Substitutions in an antibody against a UPF0235 protein

The target is the UPF0235 protein G3M56_013090 from Sulfuriroseicoccus oceanibius. Its modelled binding site spans a helix, the charged loop that follows it, a strand near the N-terminus and a largely nonpolar C-terminal stretch. The binder is an antibody Fv.

Target sequence: MQVAVRVVPNSRKSQIVGWEPAADDIRGHERMLRIRLNSPPVDGKANRELIRFLSHVWGVRTKDLRLVAGDKGRTKVVEINTDSELPADLVAA

Starting antibody: VH: QVQLQQSGSELVRPGASVKLSCKASGYTFTFPRLHWVKQRPGQGLEWIGTIYPYNGDTYYDEKFKNKATLTVDTSSSTAFMQLSSLTSEDSAVYFCTRNYYSFKLGISTQYWGQGTLVTVSA VL: QAVVTQESALTTSPGETVTLTCRSSTGDVTDLDYINWVQEKPDHFFTGLIGDTTNRLPGVPARFSGSLIGHKAALTITGAQTEDESVYFCALHTDPIMVFGGGTKLTVL

Predicted structure:
């Protein structure tokens, strides 16, 4: 399954903020998950922190998380290699 | 609320096996990974292993790789640990524990089961 | 594999601020690491205090805080109380591995 995310780097702690309407540049996604990251937006550090953070909070192996779009931008698509849907209590209120 | 309810005390003989349970409630069981921990009297805490309920993947500390087997039953929201070929060194309290991310609070918290005493006695 | 090191014992007095530390043998503890702190109460009852390095668990008194100090994880008790006399463990999480420190016995006199 895939989740469109918008990252906000340079935060004091990594945190899922909530859903927001998708930007017009993300095809096939009606909403994006806003995520604050405790990482500078430099040299792929934000991408590594995103994968580490989601692996930790979702309890998914890092091998089952893949950045499939947006490796150089704040709008990204993360693929989760699972047949199960992410539960609402892990992604939004 | 998040709870981890562990099975009751076990008195077992050397060479036997025992299967401990950890029933989860108050959260979606399939995604947060779950850890098992051993405590012997006068000893610190030892990590036994981790299970990922969504796919059943397990990872063990080397000392427990041939001692413990971790499984889950997602339909009952229950994690299991089987301990085999029991010896007196396996007499301990065993805990299940997990981190839980609360979207509402914006924080990750850690919850512990109450522990299960295993006594291996001739 | 990583070895996690804690002070074996610390002594403080009621009302004092005390800081327990947690160091990894593989290098500095940074904001890329996840540290949990747990308290061992009488009868081997474990209560979580801090999750993910800084997150105080629900019901944990506000005098407990987690942080990073000097490349170590730290548990600070601001205004220690006599009931805080316990053994405190830290655990370093490196997916999928978890490693415990040897524990710090805190005495409050």
């Amino acid at each position: 399954m895939q989740v469109a995310v918008r990252v906000v780097p340079n935060s004091r702690k990594s945190q899922i903020v909530g859903w927001e309407p998708a930007a017009d540049d993300i095809r096939g996604h009606e909403r994006m998950l806003r995520i604050r990251l405790n990482s500078p937006p430099v040299d792929g550090k934000a991408n590594r922190e995103l994968i580490r953070f989601l692996s930790h909070v979702w309890g998914v192996r890092t091998k089952d998380l893949r950045l499939v779009a947006g490796d150089k931008g704040r709008t990204k698509v993360v693929e989760i290699n699972t047949d199960s849907e992410l539960p609402a209590d892990l992604v939004a209120a | 609320q998040v709870q981890l309810q562990q099975s009751g005390s076990e008195l077992v003989r050397p060479g036997a096996s025992v299967k401990l349970s950890c029933k989860a409630s108050g959260y979606t069981f399939t995604f947060p990974r779950l850890h098992w921990v051993k405590q012997r009297p006068g000893q610190g805490l030892e990590w036994i292993g981790t299970i990922y309920p969504y796919n059943g993947d397990t990872y063990y500390d080397e000392k427990f790789k041939n001692k413990a087997t971790l499984t889950v039953d997602t339909s009952s929201s229950t994690a299991f640990m089987q301990l085999s070929s029991l010896t007196s060194e396996d007499s301990a309290v065993y805990f299940c524990t997990r981190n839980y991310y609360s979207f509402k609070l914006g924080i990750s918290t850690q919850y512990w089961g109450q522990g299960t005493l295993v006594t291996v006695s001739a | 594999q990583a070895v996690v090191t804690q002070e074996s014992a610390l002594t403080t007095s009621p009302g004092e601020t005390v800081t327990l530390t947690c160091r990894s043998s593989t290098g500095d503890v940074t904001d890329l690491d996840y540290i949990n702190w747990v308290q061992e109460k009488p009868d081997h009852f474990f209560t979580g205090l801090i999750g993910d390095t800084t997150n105080r668990l629900p019901g944990v008194p506000a005098r407990f805080s987690g942080s990073l100090i000097g490349h170590k994880a730290a548990l600070t008790i601001t205004g220690a109380q006599t009931e805080d006399e316990s053994v405190y463990f830290c655990a370093l999480h490196t997916d999928p591995i978890m490693v415990f420190g040897g524990g710090t016995k805190l005495t409050v006199l």

All structures and binding effects here are computed estimates that experiments would have to confirm. Antibody residues are marked heavy or light, and the others belong to the target. Numbering runs sequentially along each chain rather than following an antibody scheme. Each design is made from and compared with the baseline, the best design so far.

Light Pro96, in CDR-L3, has no lasting contact with the target. What happens to binding when the antibody carries light P96D? Prediction: Binding probably improves, and this design becomes the baseline. The aspartate only grazes target Arg61, while heavy Arg33 gains a hydrogen bond to target Ser55. A negative charge near the arginine may help even without a salt bridge.

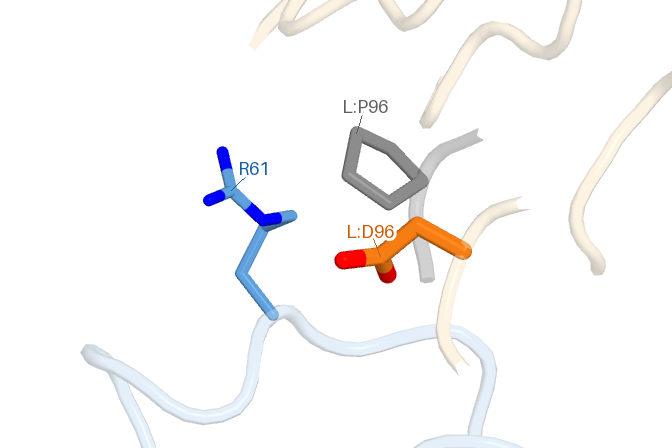
Light P96D near target Arg61, with the old side chain gray, the new one orange and target residues blue. In every panel, a dashed line is a polar contact in that particular model; only those that persist from model to model count as bonds in the text.

Light Tyr34, in CDR-L1, rests against target Arg52 and His56. Would light Y34D be a step backward? Prediction: Yes, binding worsens, so the tyrosine stays. The aspartate hydrogen-bonds to target His56, but the packing against both helix residues disappears. A small polar group apparently cannot replace the ring's broad surface.

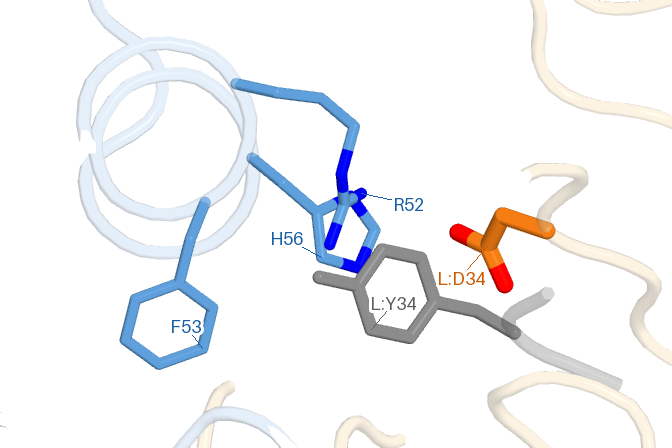
Light Y34D with target Arg52, Phe53 and His56.

Heavy Tyr52, in CDR-H2, lies along target Gly59, Val60 and Arg61. Does heavy Y52R weaken binding? Prediction: Yes, severely. No reliable pose emerges, so the new contacts are unknown. Trading a flat ring for a positive charge beside target Arg61 is a plausible cause.

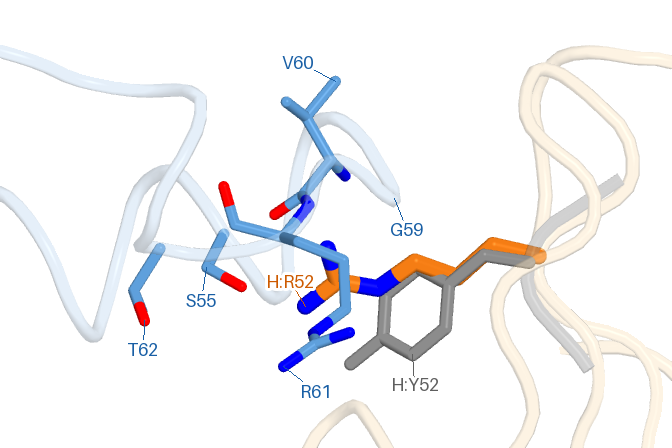
Heavy Y52R laid onto the earlier design's pose, with target Gly59, Val60 and Arg61.

What happens when heavy Y52W puts a larger ring in place of the tyrosine on that same loop? Prediction: Binding probably deteriorates sharply. The complex cannot be modelled with confidence. Tryptophan is still aromatic, so its bulk or shape may be the difficulty.

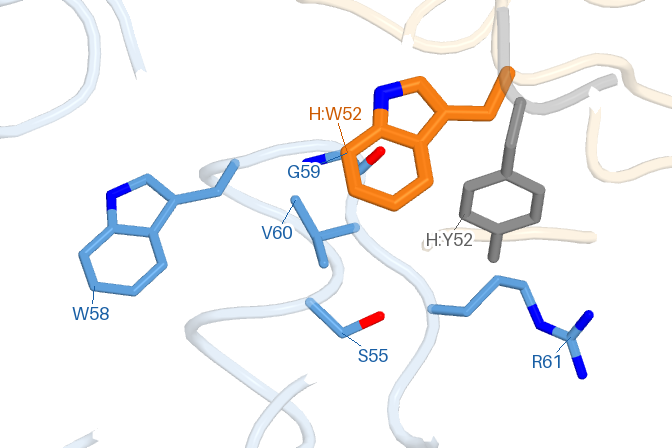
Heavy Y52W laid onto the earlier design's pose, with target Trp58, Gly59, Val60 and Arg61.

Would heavy Y52L, replacing that tyrosine with a smaller nonpolar residue, be a step backward? Prediction: Yes, binding worsens greatly. The pose is again uncertain. Branched leucine may lack the flat face needed to lie over the backbone at target Gly59.

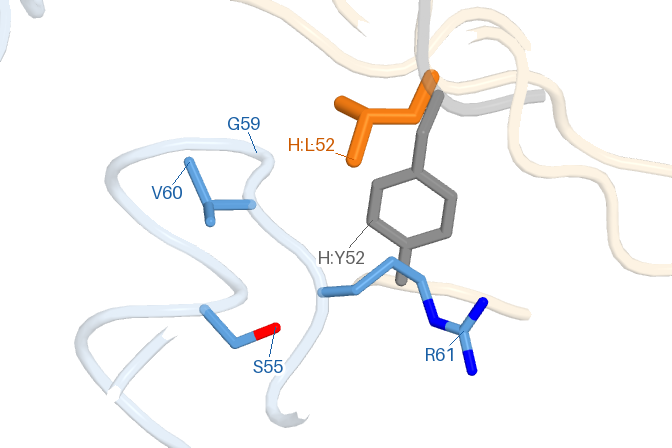
Heavy Y52L laid onto the earlier design's pose, with target Gly59, Val60 and Arg61.

Heavy Tyr54, also in CDR-H2, nestles among target Val60, Arg61, Asp64 and Thr82, hydrogen-bonding to Asp64 and the Arg61 backbone. Does heavy Y54S weaken binding? Prediction: Yes, by a wide margin. There is no dependable pose to inspect. Serine keeps a hydroxyl but is probably too short to reach the same partners.

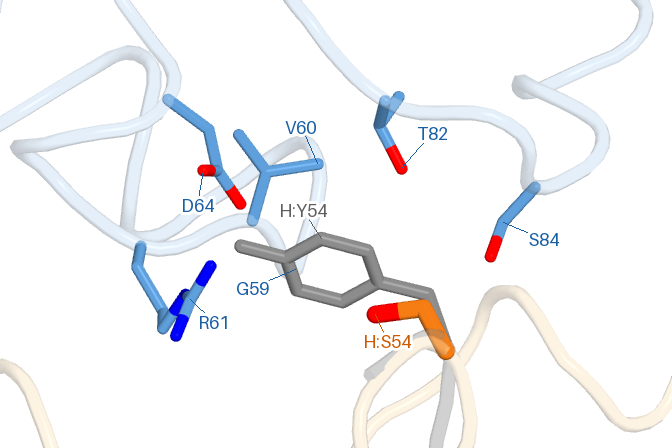
Heavy Y54S with target Val60, Arg61, Asp64 and Thr82.

Heavy Ile107, in CDR-H3, contacts target Phe53, His56 and Val57 on the helix, while heavy Tyr54 holds the adjoining loop. What happens with heavy Y54A+I107L? Prediction: Binding probably deteriorates greatly. No convincing pose is found. Losing the tyrosine could be enough, given the serine result, but the leucine's effect cannot be separated.

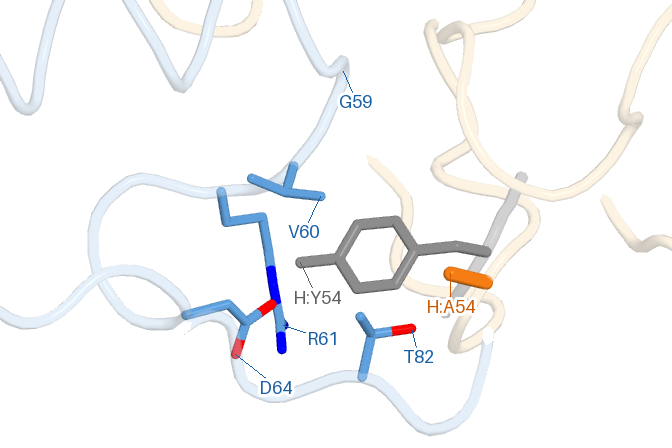
Heavy Y54A with target Val60, Arg61, Asp64 and Thr82.

Would heavy Y54H+I107E, at those same loop and helix contacts, be a step backward? Prediction: Yes, binding is much worse. The antibody shifts. Heavy His54 touches target Val60 and hydrogen-bonds to Thr82, while heavy Glu107 only brushes target His56. Heavy Asp57 loses its salt bridge to target Arg61. Both the shorter ring and a charge facing nonpolar helix residues may contribute.

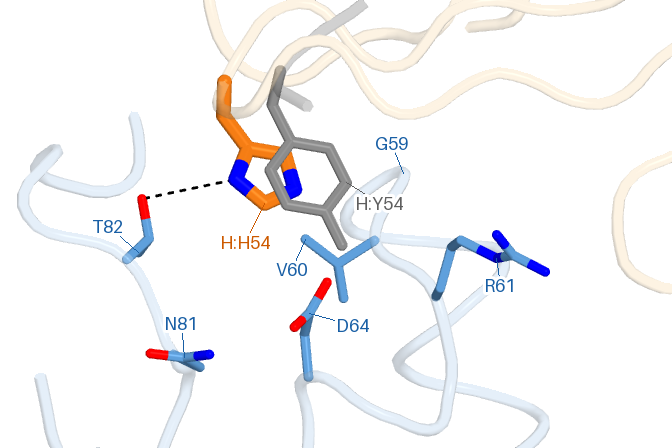
Heavy Y54H with target Val60, Arg61, Asp64 and Thr82.

In the baseline, heavy Phe103 of CDR-H3 makes only glancing contact with target Ile16, Val17 and Ala92. Does heavy F103I weaken binding? Prediction: No, binding looks unaffected, and the baseline stands. Isoleucine settles against target Ile16 and Val91, but heavy Ile107 loses contact with target Phe53 and Val57. The gains and losses may cancel.

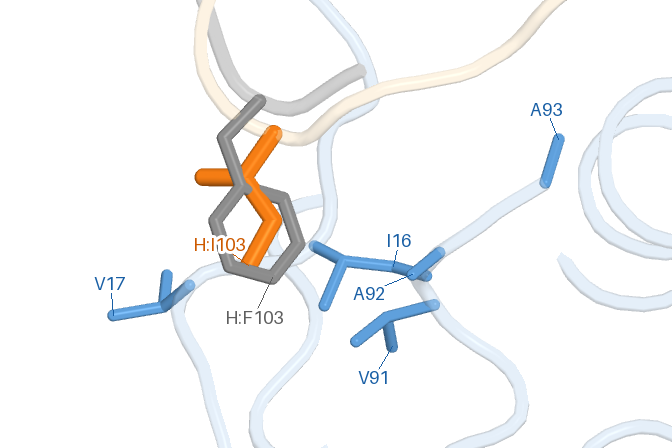
Heavy F103I with target Ile16, Val17, Val91 and Ala92.

What happens when heavy F103L replaces that loosely placed phenylalanine instead? Prediction: Binding probably improves, and the substitution joins light P96D in the baseline. Leucine packs against target Gln15. Its shape may suit this spot better than a rigid ring or isoleucine's early branch, though the contacts alone do not explain the gain.

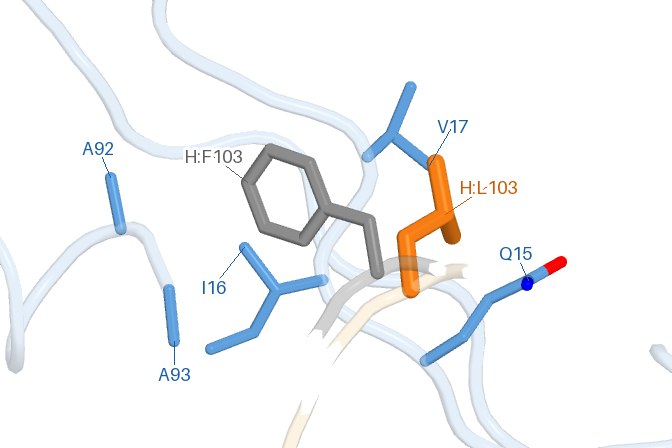
Heavy F103L with target Gln15, Ile16, Val17 and Ala92.

Heavy Phe31, in CDR-H1, sits among target Val60, Thr82, Glu85, Leu86, Pro87 and Leu90. Would heavy F31H be a step backward? Prediction: Yes, binding worsens sharply. The antibody adopts a different pose, with the histidine against target Pro21 and hydrogen-bonded to the Ala22 backbone. A polar ring probably suits the original, largely hydrophobic patch poorly.

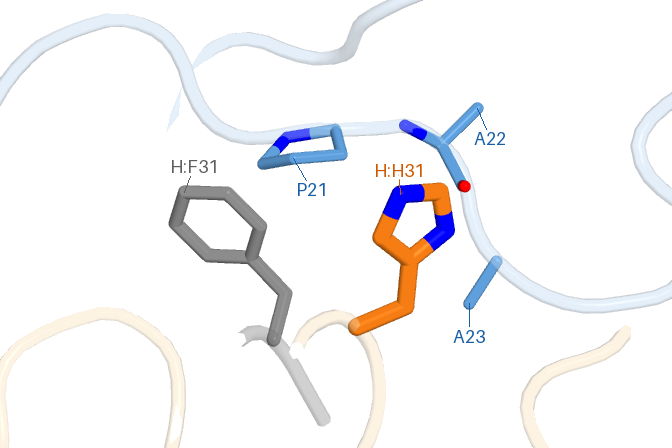
Heavy F31H with the old binder laid onto the new pose, near target Pro21, Ala22 and Ala23.

Heavy F31H+Y54H replaces both the phenylalanine on that patch and the tyrosine bonded to target Asp64. Does the pair weaken binding? Prediction: Yes, greatly. No trustworthy pose results. Heavy F31H already fares badly alone, and the second histidine evidently offers no rescue.

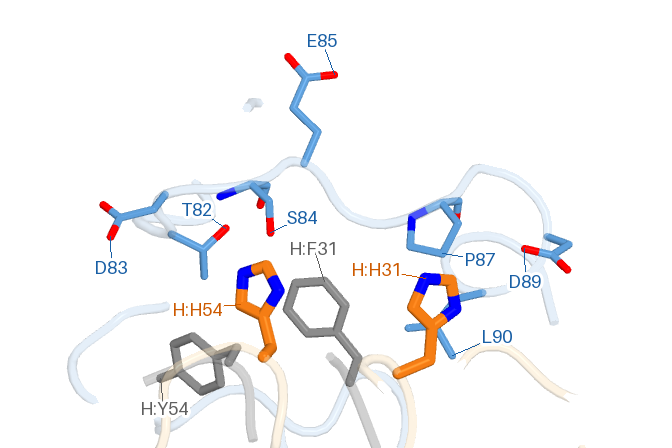
Heavy F31H+Y54H laid onto the earlier design's pose, with target Thr82, Glu85, Pro87 and Leu90.

What happens when heavy F31Q swaps the ring beside target Leu86 and Leu90 for a flexible amide? Prediction: Binding probably deteriorates severely. The pose shifts, and glutamine merely skims target Val57, Trp58, Gly59, Pro87 and Ala92. Heavy Tyr54 also loses some packing, suggesting that the phenylalanine helps position the wider interface.

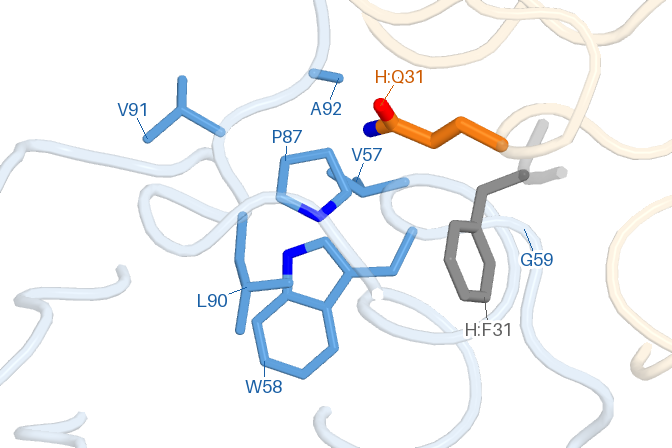
Heavy F31Q with target Val57, Trp58, Gly59, Pro87 and Ala92.

Heavy Y52F removes just the hydroxyl from the tyrosine covering target Gly59, Val60 and Arg61. Would that be a step backward? Prediction: No, more like standing still, so the baseline keeps tyrosine. Phenylalanine covers the same residues. Alongside the arginine, tryptophan and leucine results, this suggests that the six-membered ring matters and the hydroxyl is dispensable.

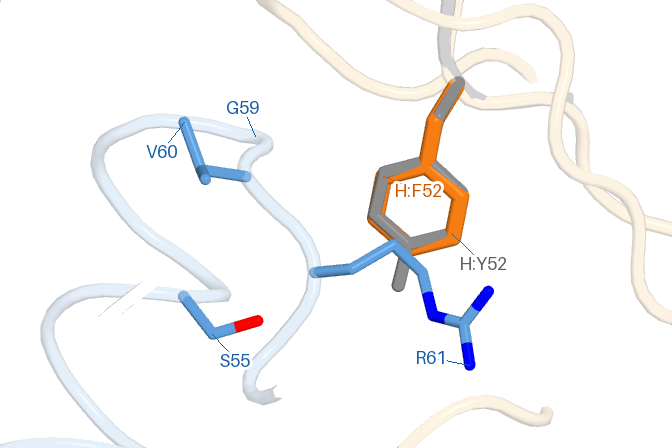
Heavy Y52F with target Ser55, Gly59, Val60 and Arg61.

In CDR-H3, heavy Tyr100 has no persistent target contact, while heavy Ile107 now touches target His56 and Val57. Does heavy Y100G+I107F weaken binding? Prediction: No, it strengthens it, and both substitutions enter the baseline. Heavy Phe107 rests on target His56, and heavy Gly100 forms no stable contact. Elsewhere, heavy Thr30 gains a hydrogen bond to the target Glu85 backbone, and the heavy Tyr54 backbone gains one to target Ser84, although some other contacts are lost. Glycine may let the loop relax while the new ring meets the histidine, but neither substitution can be credited alone.

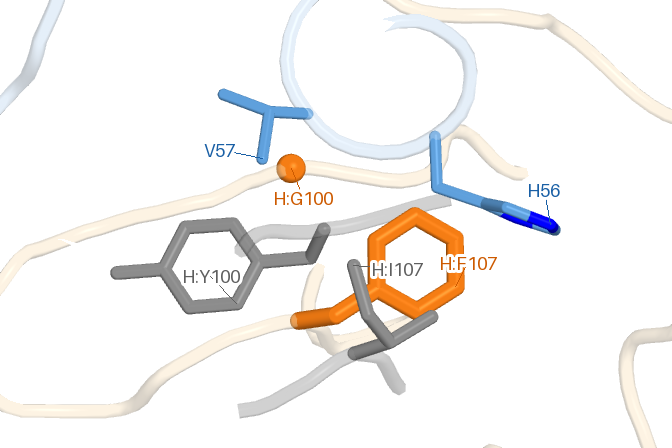
Heavy Y100G+I107F with target His56 and Val57.

Heavy Tyr54 still packs among target Val60, Arg61, Asp64 and Thr82, with its hydrogen bonds intact. What happens with heavy Y54I? Prediction: Binding probably deteriorates greatly. Isoleucine keeps contact with target Val60 and Thr82, but the bonds to Asp64 and the Arg61 backbone vanish. Nonpolar packing alone seems insufficient here.

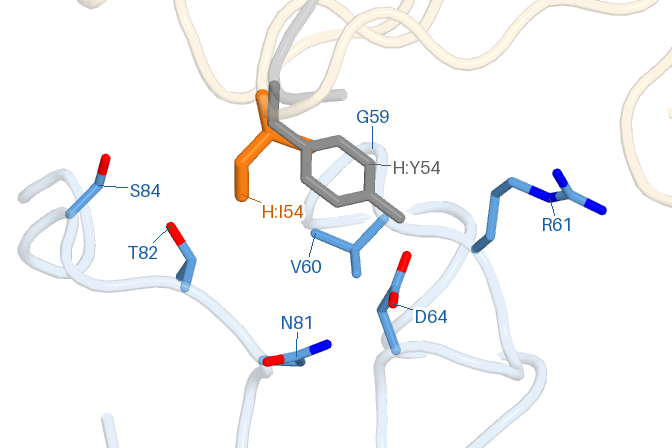
Heavy Y54I with target Val60, Arg61, Asp64 and Thr82.

Heavy Tyr101, in CDR-H3, lies against target Ile16, Phe53 and Val57 and hydrogen-bonds to the Ile16 backbone. Would heavy Y101M be a step backward? Prediction: Yes, binding is far worse. Methionine retains only the contact with target Val57. Without the ring and hydroxyl, it probably cannot bridge the strand and helix.

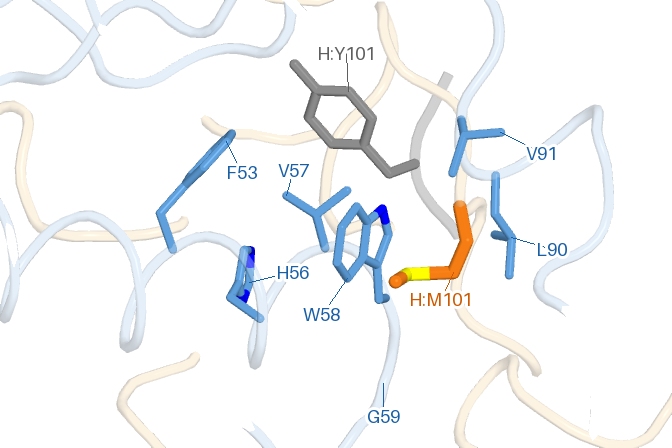
Heavy Y101M with target Phe53, His56, Val57 and Trp58.

Heavy Y54G removes the whole side chain that meets target Val60, Arg61, Asp64 and Thr82. Does it weaken binding? Prediction: Yes, severely, and the baseline is unchanged. Glycine keeps only the backbone hydrogen bond to target Ser84, and heavy Tyr59 loses its hold on target Arg61. The position's value appears to lie mainly in the tyrosine side chain.

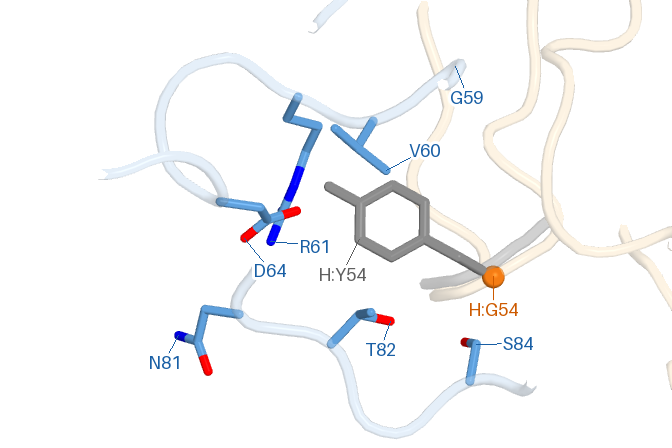
Heavy Y54G with target Val60, Arg61, Asp64, Thr82 and Ser84.

The best design overall combines light P96D with heavy Y100G+F103L+I107F. It is predicted to bind far better than the starting antibody, with a confidently modelled interface.

Final antibody: VH: QVQLQQSGSELVRPGASVKLSCKASGYTFTFPRLHWVKQRPGQGLEWIGTIYPYNGDTYYDEKFKNKATLTVDTSSSTAFMQLSSLTSEDSAVYFCTRNGYSLKLGFSTQYWGQGTLVTVSA VL: QAVVTQESALTTSPGETVTLTCRSSTGDVTDLDYINWVQEKPDHFFTGLIGDTTNRLPGVPARFSGSLIGHKAALTITGAQTEDESVYFCALHTDDIMVFGGGTKLTVL

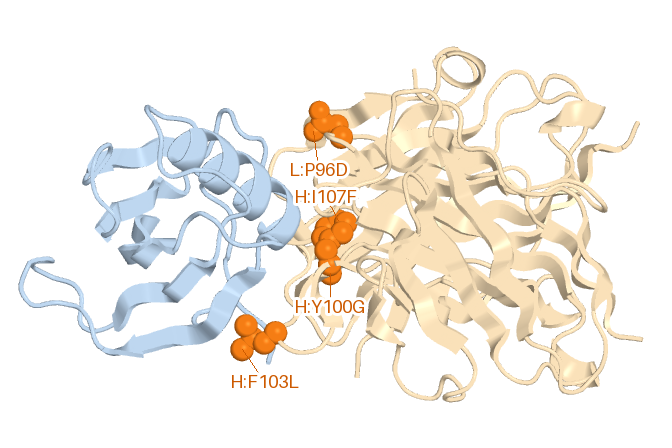
The whole final complex, with the target pale blue, the antibody pale orange and side chains that differ from the start as orange spheres.

Against this target, the predictions favor an interface built on heavy-chain aromatics. Heavy Phe31 supplies a nonpolar ring for target Trp58, Leu86, Pro87 and Leu90. Heavy position 52 takes tyrosine or phenylalanine over target Gly59 to Arg61. Heavy Tyr54 and Tyr101 each combine packing with hydrogen bonding, the first to target Asp64 and the Arg61 backbone, the second to the Ile16 backbone. Light Tyr34 covers target Arg52 and His56.

Around that core, the predictions favor aspartate at light 96, near target Arg61, and leucine at heavy 103, which in the final model reaches target Ile16, Val91 and Ala93. Heavy Gly100 and Phe107 are favored as a pair. The changes to avoid are polar residues at heavy 31, a larger ring or a nonaromatic residue at heavy 52, and smaller replacements for the tyrosines at heavy 54, heavy 101 and light 34.